User: The target is a SEL1-like repeat protein from an unclassified Raoultella, possibly a single domain of it. Where on it does the binding site lie?

Target sequence: MAGLIILLAIIYIATNDRDSTLSKLKSAGENGNAEAQYALGLMYFYGEMLDVDYEQARAWYEKAAAQKMHRHSSILA

Starting minibinder, 79 residues: ERRGGESRSERRRLIAIARRIIEPVARLGLRLIRREFRRRRRRGGNREEVAREERRARRRLLAAAEILTVLIEINIQSA

Modelled complex:
């Protein structure tokens, strides 16, 4: 079980272009996907797949937080 | 069973399966981090620094798990 997720992650990244995956994530965040916005914030904050950029991390976190205040997004799914 | 019209339902199932696999691995990782830093505390040294490093390691593991979950979800939805 422990090795399965690592294998899936490697296969997933290997079968998808890293730049294409990042582009899809950025596009989803720009289109208002709060989970994508939060993930982008994490990626910039910790330098996962991207260079550390705390200003970008903050900007994406703020977008995700703004969505929760609208309360029309049912994020329970 | 191979109807195209049920692709939304299939995507939701795949995402749920991915979450059910990722969650136990993240939980195991958190236990390993706790075990490692408990060992370091027993050896003495700077307790504040060790606690800070543990919190950073925990946050980084959870962030990686969340990023992976979102990446899988986005690629399933865009397929």
């Amino acid at each position: 079980m422990a090795g399965l997720i690592i294998l899936l992650a490697i296969i997933y990244i290997a079968t998808n272009d890293r730049d294409s995956t990042l582009s899809k994530l950025k596009s989803a965040g720009e289109n208002g996907n709060a989970e994508a916005q939060y993930a982008l914030g994490l990626m910039y904050f910790y330098g996962e797949m991207l260079d550390v950029d705390y200003e970008q991390a903050r900007a994406w976190y703020e977008k995700a937080a703004a969505q929760k205040m609208h309360r029309h997004s049912s994020i329970l799914a | 069973e191979r109807r195209g019209g049920e692709s939304r339902s299939e995507r939701r199932r795949l995402i749920a399966i991915a979450r059910r696999i990722i969650e136990p691995v993240a939980r195991l990782g958190l236990r390993l981090i706790r075990r490692e830093f408990r060992r370091r505390r027993r050896r003495g040294g700077n307790r504040e620094e060790v606690a800070r490093e543990e919190r950073r390691a925990r946050r980084r593991l959870l962030a990686a798990a969340e990023i992976l979950t979102v990446l899988i979800e986005i690629n399933i939805q865009s397929a």

Reply: The site is mostly helical. It spans the target's hydrophobic stretch from Leu4 to Ile13, a patch around Thr21, Lys24 and Leu25, and a surface from Glu35 to Met49. The binder has two helices, and every change is made on the binder. All structures and binding effects here are predicted, not measured.

User: As a first step, does p.Gly29Glu loosen the binder's hold?

Reply: No, the predicted hold becomes firmer, and the change is kept. The starting design has no reliable placement on the target. Now Glu29, in the first helix, rests against target Gly3 and Leu4 and hydrogen-bonds to the Leu4 backbone. Replacing a flexible glycine may also steady the helix.

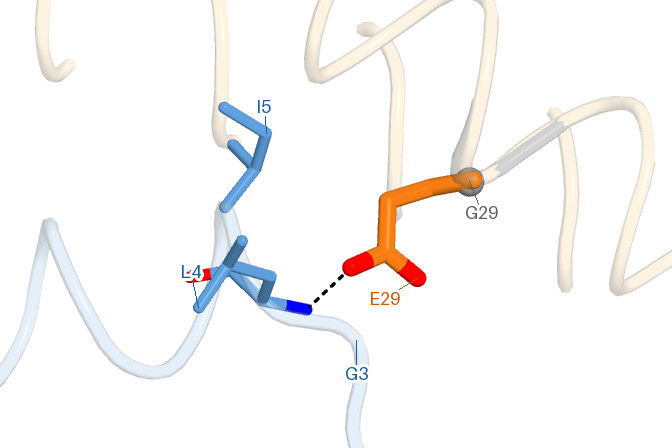
p.Gly29Glu with the old binder laid onto the new pose, showing the old residue in gray, the new in orange, and target Gly3, Leu4 and Ile5 in blue. Dashes in these pictures mark polar contacts in a single prediction; the text follows the consensus of the predictions, so the two can differ.

User: What are p.Ile33Trp, p.Val70Tyr and p.Ile74Phe likely to do to binding?

Reply: Likely diminish it greatly, so they are dropped. Beforehand, Ile33 touches target Met1, while in the second helix Val70 meets target Glu35 and Ala39, and Ile74 meets target Lys24 and Leu25. Afterwards the binder cannot be placed reliably. Aromatic rings may be too bulky here, though none is tested alone.

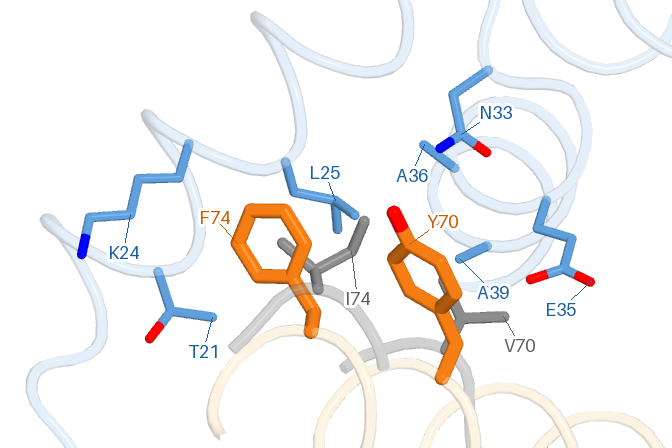
p.Val70Tyr and p.Ile74Phe, with target Lys24, Leu25, Glu35 and Ala39.

User: Would you expect p.Arg59Ile, p.Ala64Trp and p.Ala65Phe to destabilise the complex?

Reply: Yes, it is likely destabilised, and the set is discarded. In the second helix, Arg59 grazes target Tyr46, Ala64 brushes target Ile5 and Ile6, and Ala65 sits against that same Ile5. The variant has no dependable pose, perhaps because large rings prevent the close approach that alanines allow.

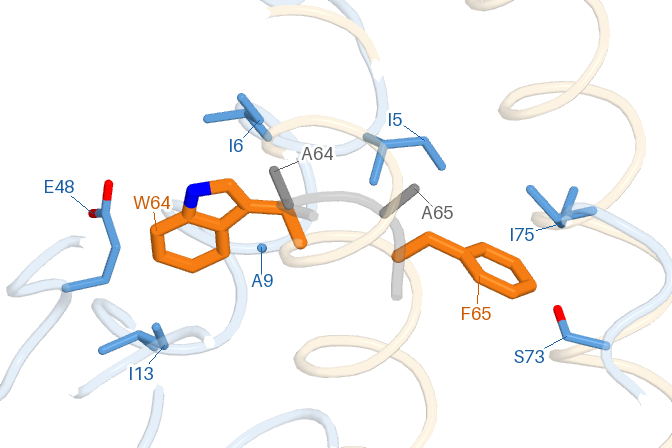
p.Ala64Trp and p.Ala65Phe, with target Ile5, Ile6 and Ala9.

User: My colleague thinks the variant with p.Glu36Phe and p.Asn75Leu binds more poorly than the best design so far. Is that true?

Reply: No, predicted binding is comparable, and neither is adopted. Binder position 36 has no lasting contact either way. Leu75 trades asparagine's hydrogen bond to target Tyr12 for glancing contact with target Ile13 and Thr21. The pose also shifts, moving binder Val25 and Glu29 off target Leu4, so gains and losses may cancel.

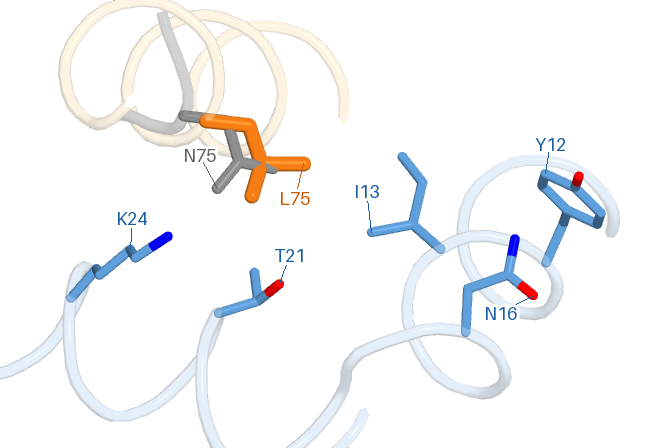
p.Asn75Leu, with target Tyr12, Ile13 and Thr21.

User: Do p.Val25Thr, p.Glu73Lys and p.Ala79Gln weaken the hold?

Reply: No, the modelled hold is firmer, and all three carry forward. Binder Glu73 sits near the similarly charged target Glu35, whereas Lys73 forms a salt bridge with it. Thr25 keeps valine's contacts with target Leu4 and Ile5 and adds Leu8, while binder position 79 stays free. Binder Ser78 gains a hydrogen bond to target Lys24, though binder Glu66 now lies near target Glu35. Turning repulsion into attraction plausibly helps, but this step does not isolate it.

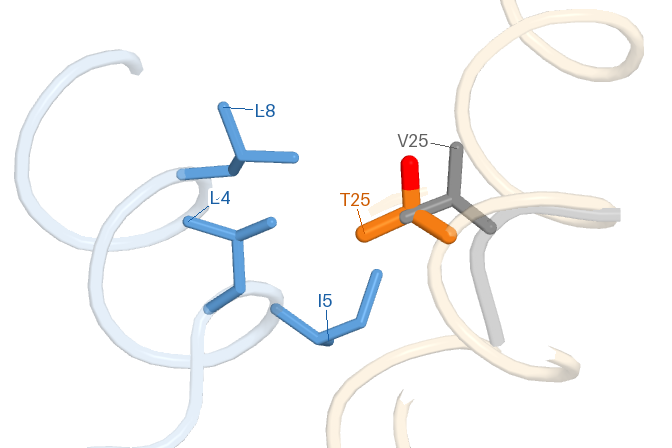
p.Val25Thr, with target Leu4, Ile5 and Leu8.

User: What's p.Gln77Asn likely to do?

Reply: Likely nothing, so Gln77 stays. Neither amide, near the end of the binder's second helix, makes a lasting contact with the target.

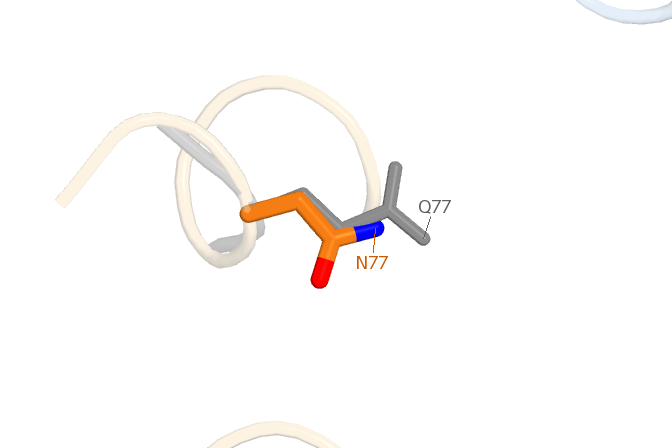
p.Gln77Asn, with no target residue close enough to draw.

User: Would p.Ala26Phe, p.Glu66Ala, p.Leu71Thr and p.Lys73Val destabilise the complex?

Reply: Yes, likely severely, and none is kept. Leu71 reaches target Tyr12, Ile13, Thr21 and Met49, but the smaller threonine retains only Tyr12. Val73 loses the bridge to target Glu35. Ala66 removes a repulsion but nearly lets go of target Tyr38 and Leu42, and Phe26 only skims target Ile5, where alanine packs. Binder Arg60 also loses its bonds to target Tyr46 and Glu48. These losses probably add up.

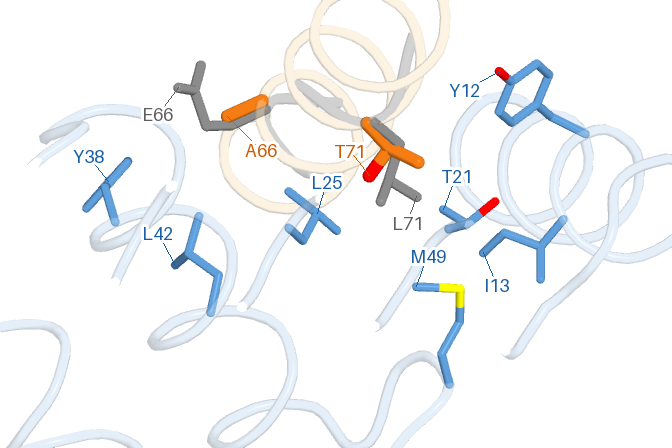
p.Leu71Thr and p.Glu66Ala, with target Tyr12, Thr21, Tyr38, Leu42 and Met49.

User: Is my colleague right that p.Arg59Lys, p.Arg60Tyr, p.Leu61Gly and p.Leu71His give poorer predicted binding?

Reply: Yes, predicted binding is far poorer, with no trustworthy pose, so they are rejected. The set removes Arg60, which hydrogen-bonds to the target's Tyr46 backbone and pairs with its Glu48, and Leu61, which covers target Ile5. It also puts a polar ring at the largely hydrophobic contact of binder Leu71. Any of these could contribute.

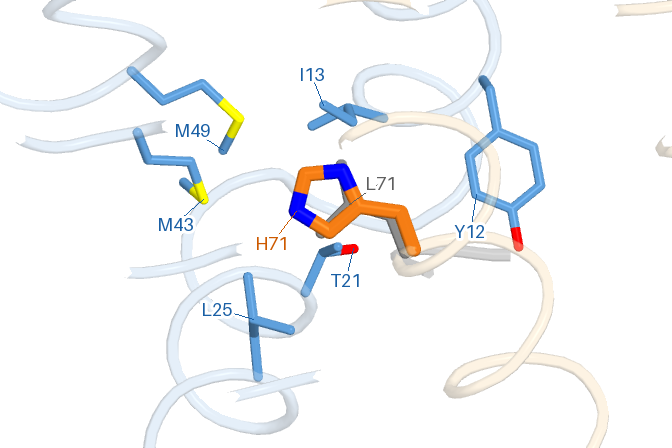
p.Leu71His, with target Tyr12, Ile13, Thr21 and Met49.

User: Does p.Ile67Leu reduce the hold?

Reply: Yes, the predicted hold falls sharply, so Ile67 stays. From the second helix it nestles against target Leu42, Met43 and Glu48, and with leucine the binder has no settled placement. The two side chains match in size and are both hydrophobic, but branch at different carbons, which suggests that this spot selects for shape.

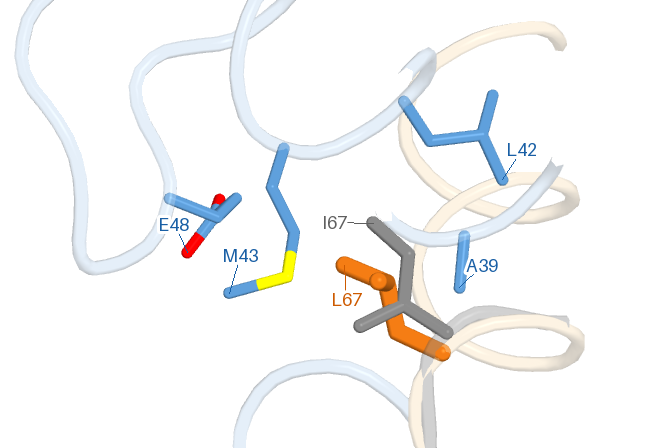
p.Ile67Leu, with target Ala39, Leu42, Met43 and Glu48.

User: What is the likely effect of p.Ile22Ser?

Reply: It is predicted to diminish binding, so it is dropped. Ile22, in the first helix, only grazes target Ile5, and serine loses that touch. Further away, binder Leu68 leaves target Leu8, and binder Asn75 loses a hydrogen bond to target Lys24. Isoleucine may therefore support the interface indirectly.

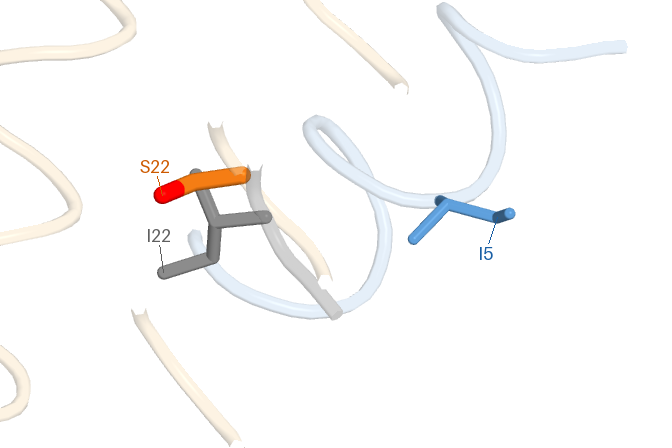
p.Ile22Ser, with target Ile5.

User: Would you expect p.Arg59Asn, p.Ala65Ser and p.Ile72Leu to make the complex less stable?

Reply: Yes, it is likely less stable, and they are set aside. Binder position 59 still brushes target Tyr46, and position 72 still meets target Tyr12. Ser65, however, scarcely reaches target Ile5, and binder Arg60 loses its hydrogen bond to the target's Tyr46 backbone. A hydroxyl may suit the greasy Ile5 poorly, though the accompanying changes could also matter.

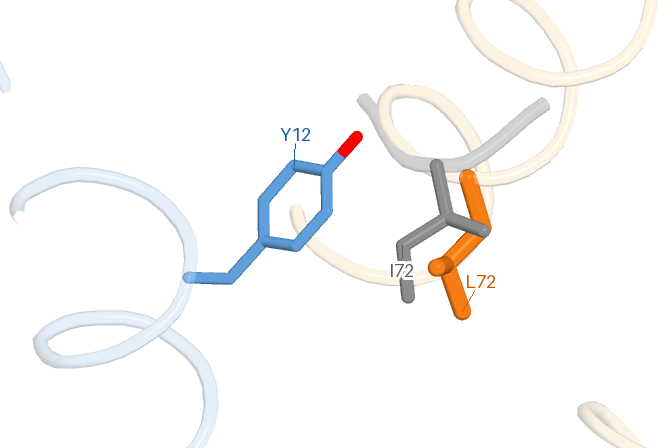
p.Ile72Leu, with target Tyr12.

User: My colleague expects poorer binding from p.Glu66His with p.Ile74Val. Do you agree?

Reply: No, predicted binding is far stronger, making this the best design so far. Glu66 lies against target Tyr38 and Leu42 but brings negative charge close to target Glu35. His66 keeps that packing without the repulsion, extends it to target Glu35 and Ala39, and hydrogen-bonds to the Glu35 backbone. Val74 retains target Lys24 and Leu25, while binder Leu28 gains target Leu4 and binder Val70 gains target Ala36. The contacts point towards histidine, but valine's share is unknown.

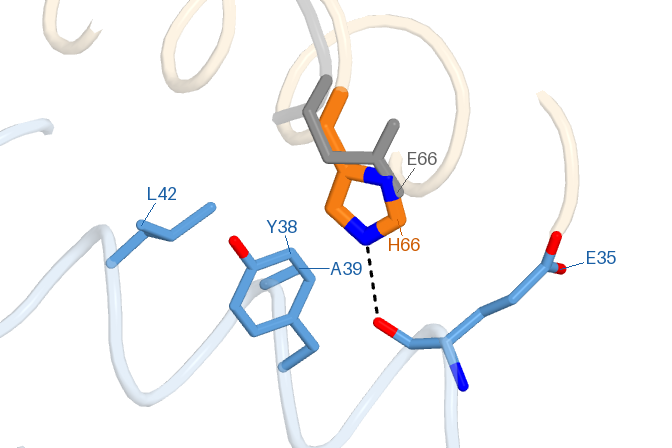
p.Glu66His, with target Glu35, Tyr38, Ala39 and Leu42.

User: Does p.Arg59Ala loosen the hold?

Reply: No, the computed hold is about the same, and Arg59 is retained. Either residue only skims target Tyr46, so the long charged side chain seems dispensable.

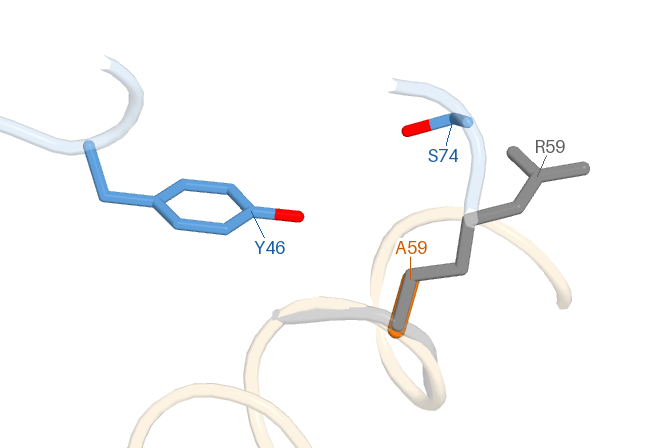
p.Arg59Ala, with target Tyr46 and Ser74.

User: What are p.Ser7Pro, p.Arg8Glu, p.Arg58Leu and p.Gln77Asn likely to do to binding?

Reply: Likely enhance it, and all four are kept. None of these positions touches the target consistently, before or after, so the contacts do not explain the gain.

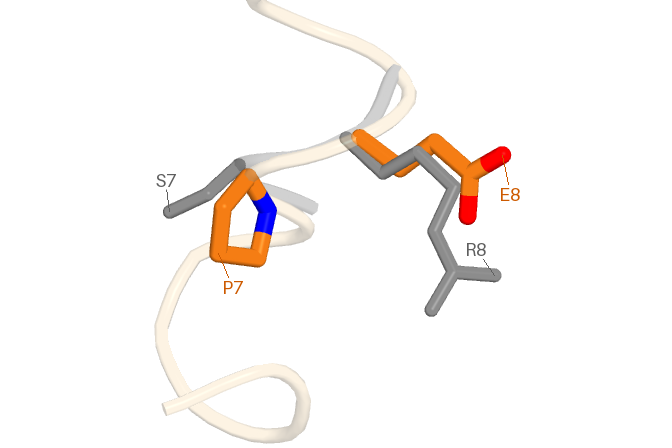
p.Ser7Pro and p.Arg8Glu, with no target residue near enough to show.

User: Would p.Phe37Ile and p.Ala64Leu destabilise the complex?

Reply: Yes, a large loss of stability is predicted, and both are discarded. Phe37 has no lasting target contact, Ala64 sits against target Ile5, and the variant lacks a reliable pose. As with tryptophan earlier, crowding at binder position 64 is plausible, although replacing Phe37 might disturb the binder's own fold.

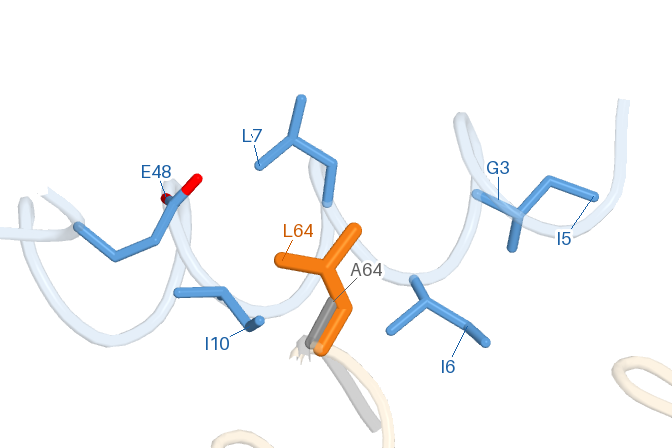
p.Ala64Leu, with target Ile5, Ile6 and Glu48.

User: Do p.Glu8Arg, p.Leu61Val, p.His66Lys and p.Asn75Glu weaken predicted binding, as my colleague suspects?

Reply: Yes, modelled binding is much weaker, so none carries forward. Lys66 forms a salt bridge with target Glu35 but gives up histidine's backbone hydrogen bond and its contact with target Ala39. Glu75 pairs with target Lys24, replacing asparagine's hydrogen bonds to target Tyr12, Thr21 and Lys24. Val61 hardly reaches target Ile5, and binder position 8 stays free. New salt bridges apparently cannot make up for the lost fit.

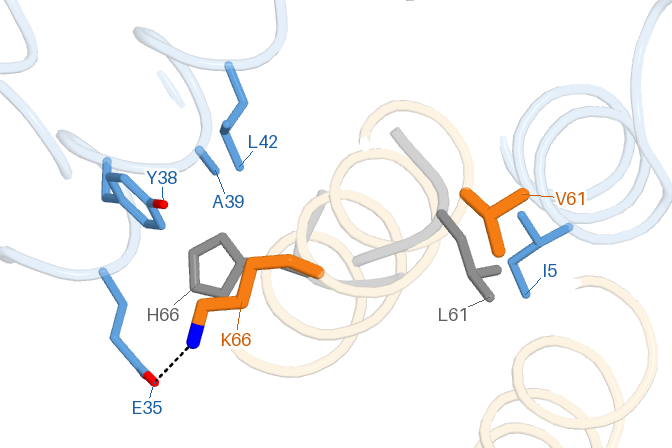
p.His66Lys and p.Leu61Val, with target Ile5, Glu35, Tyr38 and Leu42.

User: Is the hold reduced by p.Leu32Met, p.Ile67Arg, p.Leu68Phe and p.Val70Ala?

Reply: Yes, the expected hold is greatly reduced, with no credible placement, and the set is rejected. Leu32 only brushes target Leu4, but the others are central: Ile67 meets target Leu42, Met43 and Glu48, Leu68 meets target Leu8, Ala9 and Tyr12, and Val70 meets target Glu35, Ala36 and Ala39. Added charge, added bulk or a cavity could each spoil that packing.

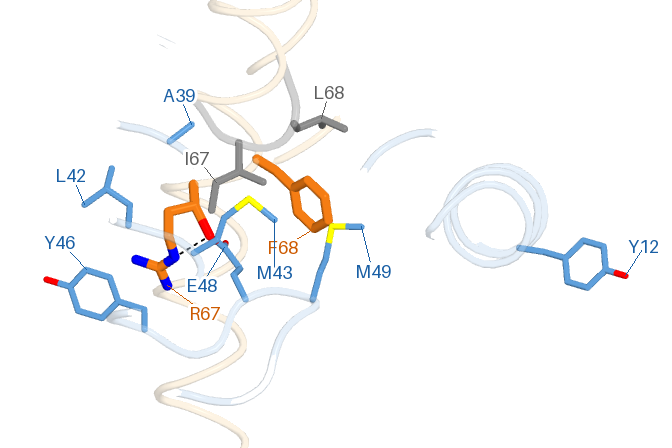
p.Ile67Arg and p.Leu68Phe, with target Tyr12, Leu42, Met43 and Glu48.

User: What's p.Arg43Ala likely to do?

Reply: Likely nothing, and it is not adopted. This first-helix position has no persistent target contact with either side chain.

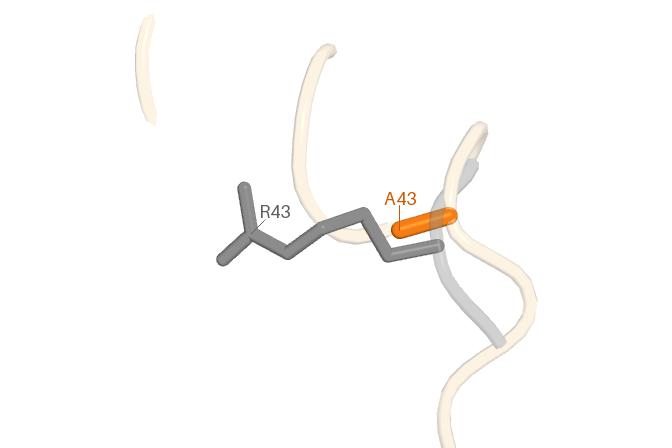
p.Arg43Ala, with no target residue within drawing range.

User: My colleague thinks p.Ile17Glu, p.Ala51Ser and p.Ser78Asp give poorer predicted binding than the best design so far. Is that so?

Reply: No, predicted binding is comparable, and the design stays as it is. Binder positions 17 and 51 remain off the interface. Asp78 swaps serine's hydrogen bond to target Lys24 for a salt bridge, apparently an even trade.

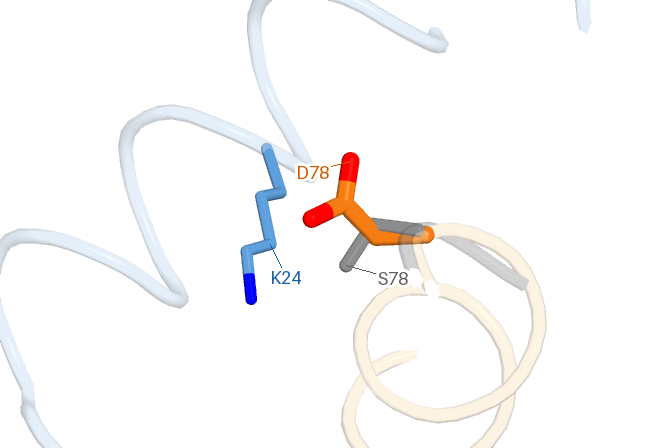
p.Ser78Asp, with target Lys24.

User: Which design is best overall?

Reply: The one from step 14, predicted to bind far better than the start. It carries p.Ser7Pro, p.Arg8Glu, p.Val25Thr, p.Gly29Glu, p.Arg58Leu, p.Glu66His, p.Glu73Lys, p.Ile74Val, p.Gln77Asn and p.Ala79Gln.

Final sequence: ERRGGEPESERRRLIAIARRIIEPTARLELRLIRREFRRRRRRGGNREEVAREERRALRRLLAAAHILTVLIKVNINSQ

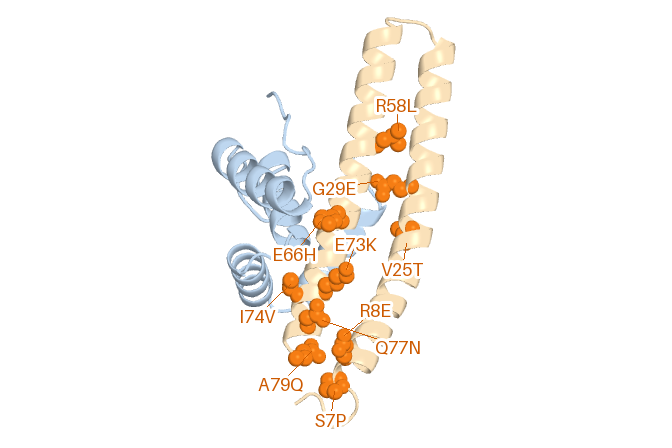
The whole final complex, with the target pale blue, the binder pale orange and side chains that differ from the start as orange spheres.

User: What does this target want from a binder?

Reply: The predictions favor closely fitted hydrophobic packing edged with polar partners. On the binder's first helix, Thr25, Ala26 and Leu28 cover the target's Leu4 and Ile5 region, and Glu29 hydrogen-bonds to its backbone. On the second, they favor small alanines at 64 and 65 and aliphatic side chains at 61, 67, 68, 70, 71, 72 and 74, with isoleucine over leucine at 67.

Around that core, they favor binder His66 and Lys73 beside target Glu35, binder Arg60 against target Glu48, and binder Asn75 bonding to target Tyr12, Thr21 and Lys24.

Many of these preferences are inferred from grouped changes, so the firmest are the individually tested Glu29, Ile67 and supporting Ile22. Overall, the predictions argue against placing acidic side chains near target Glu35, adding bulk at binder positions 64, 65, 70 or 74, making Leu71 polar, and trading good packing and hydrogen bonds for salt bridges.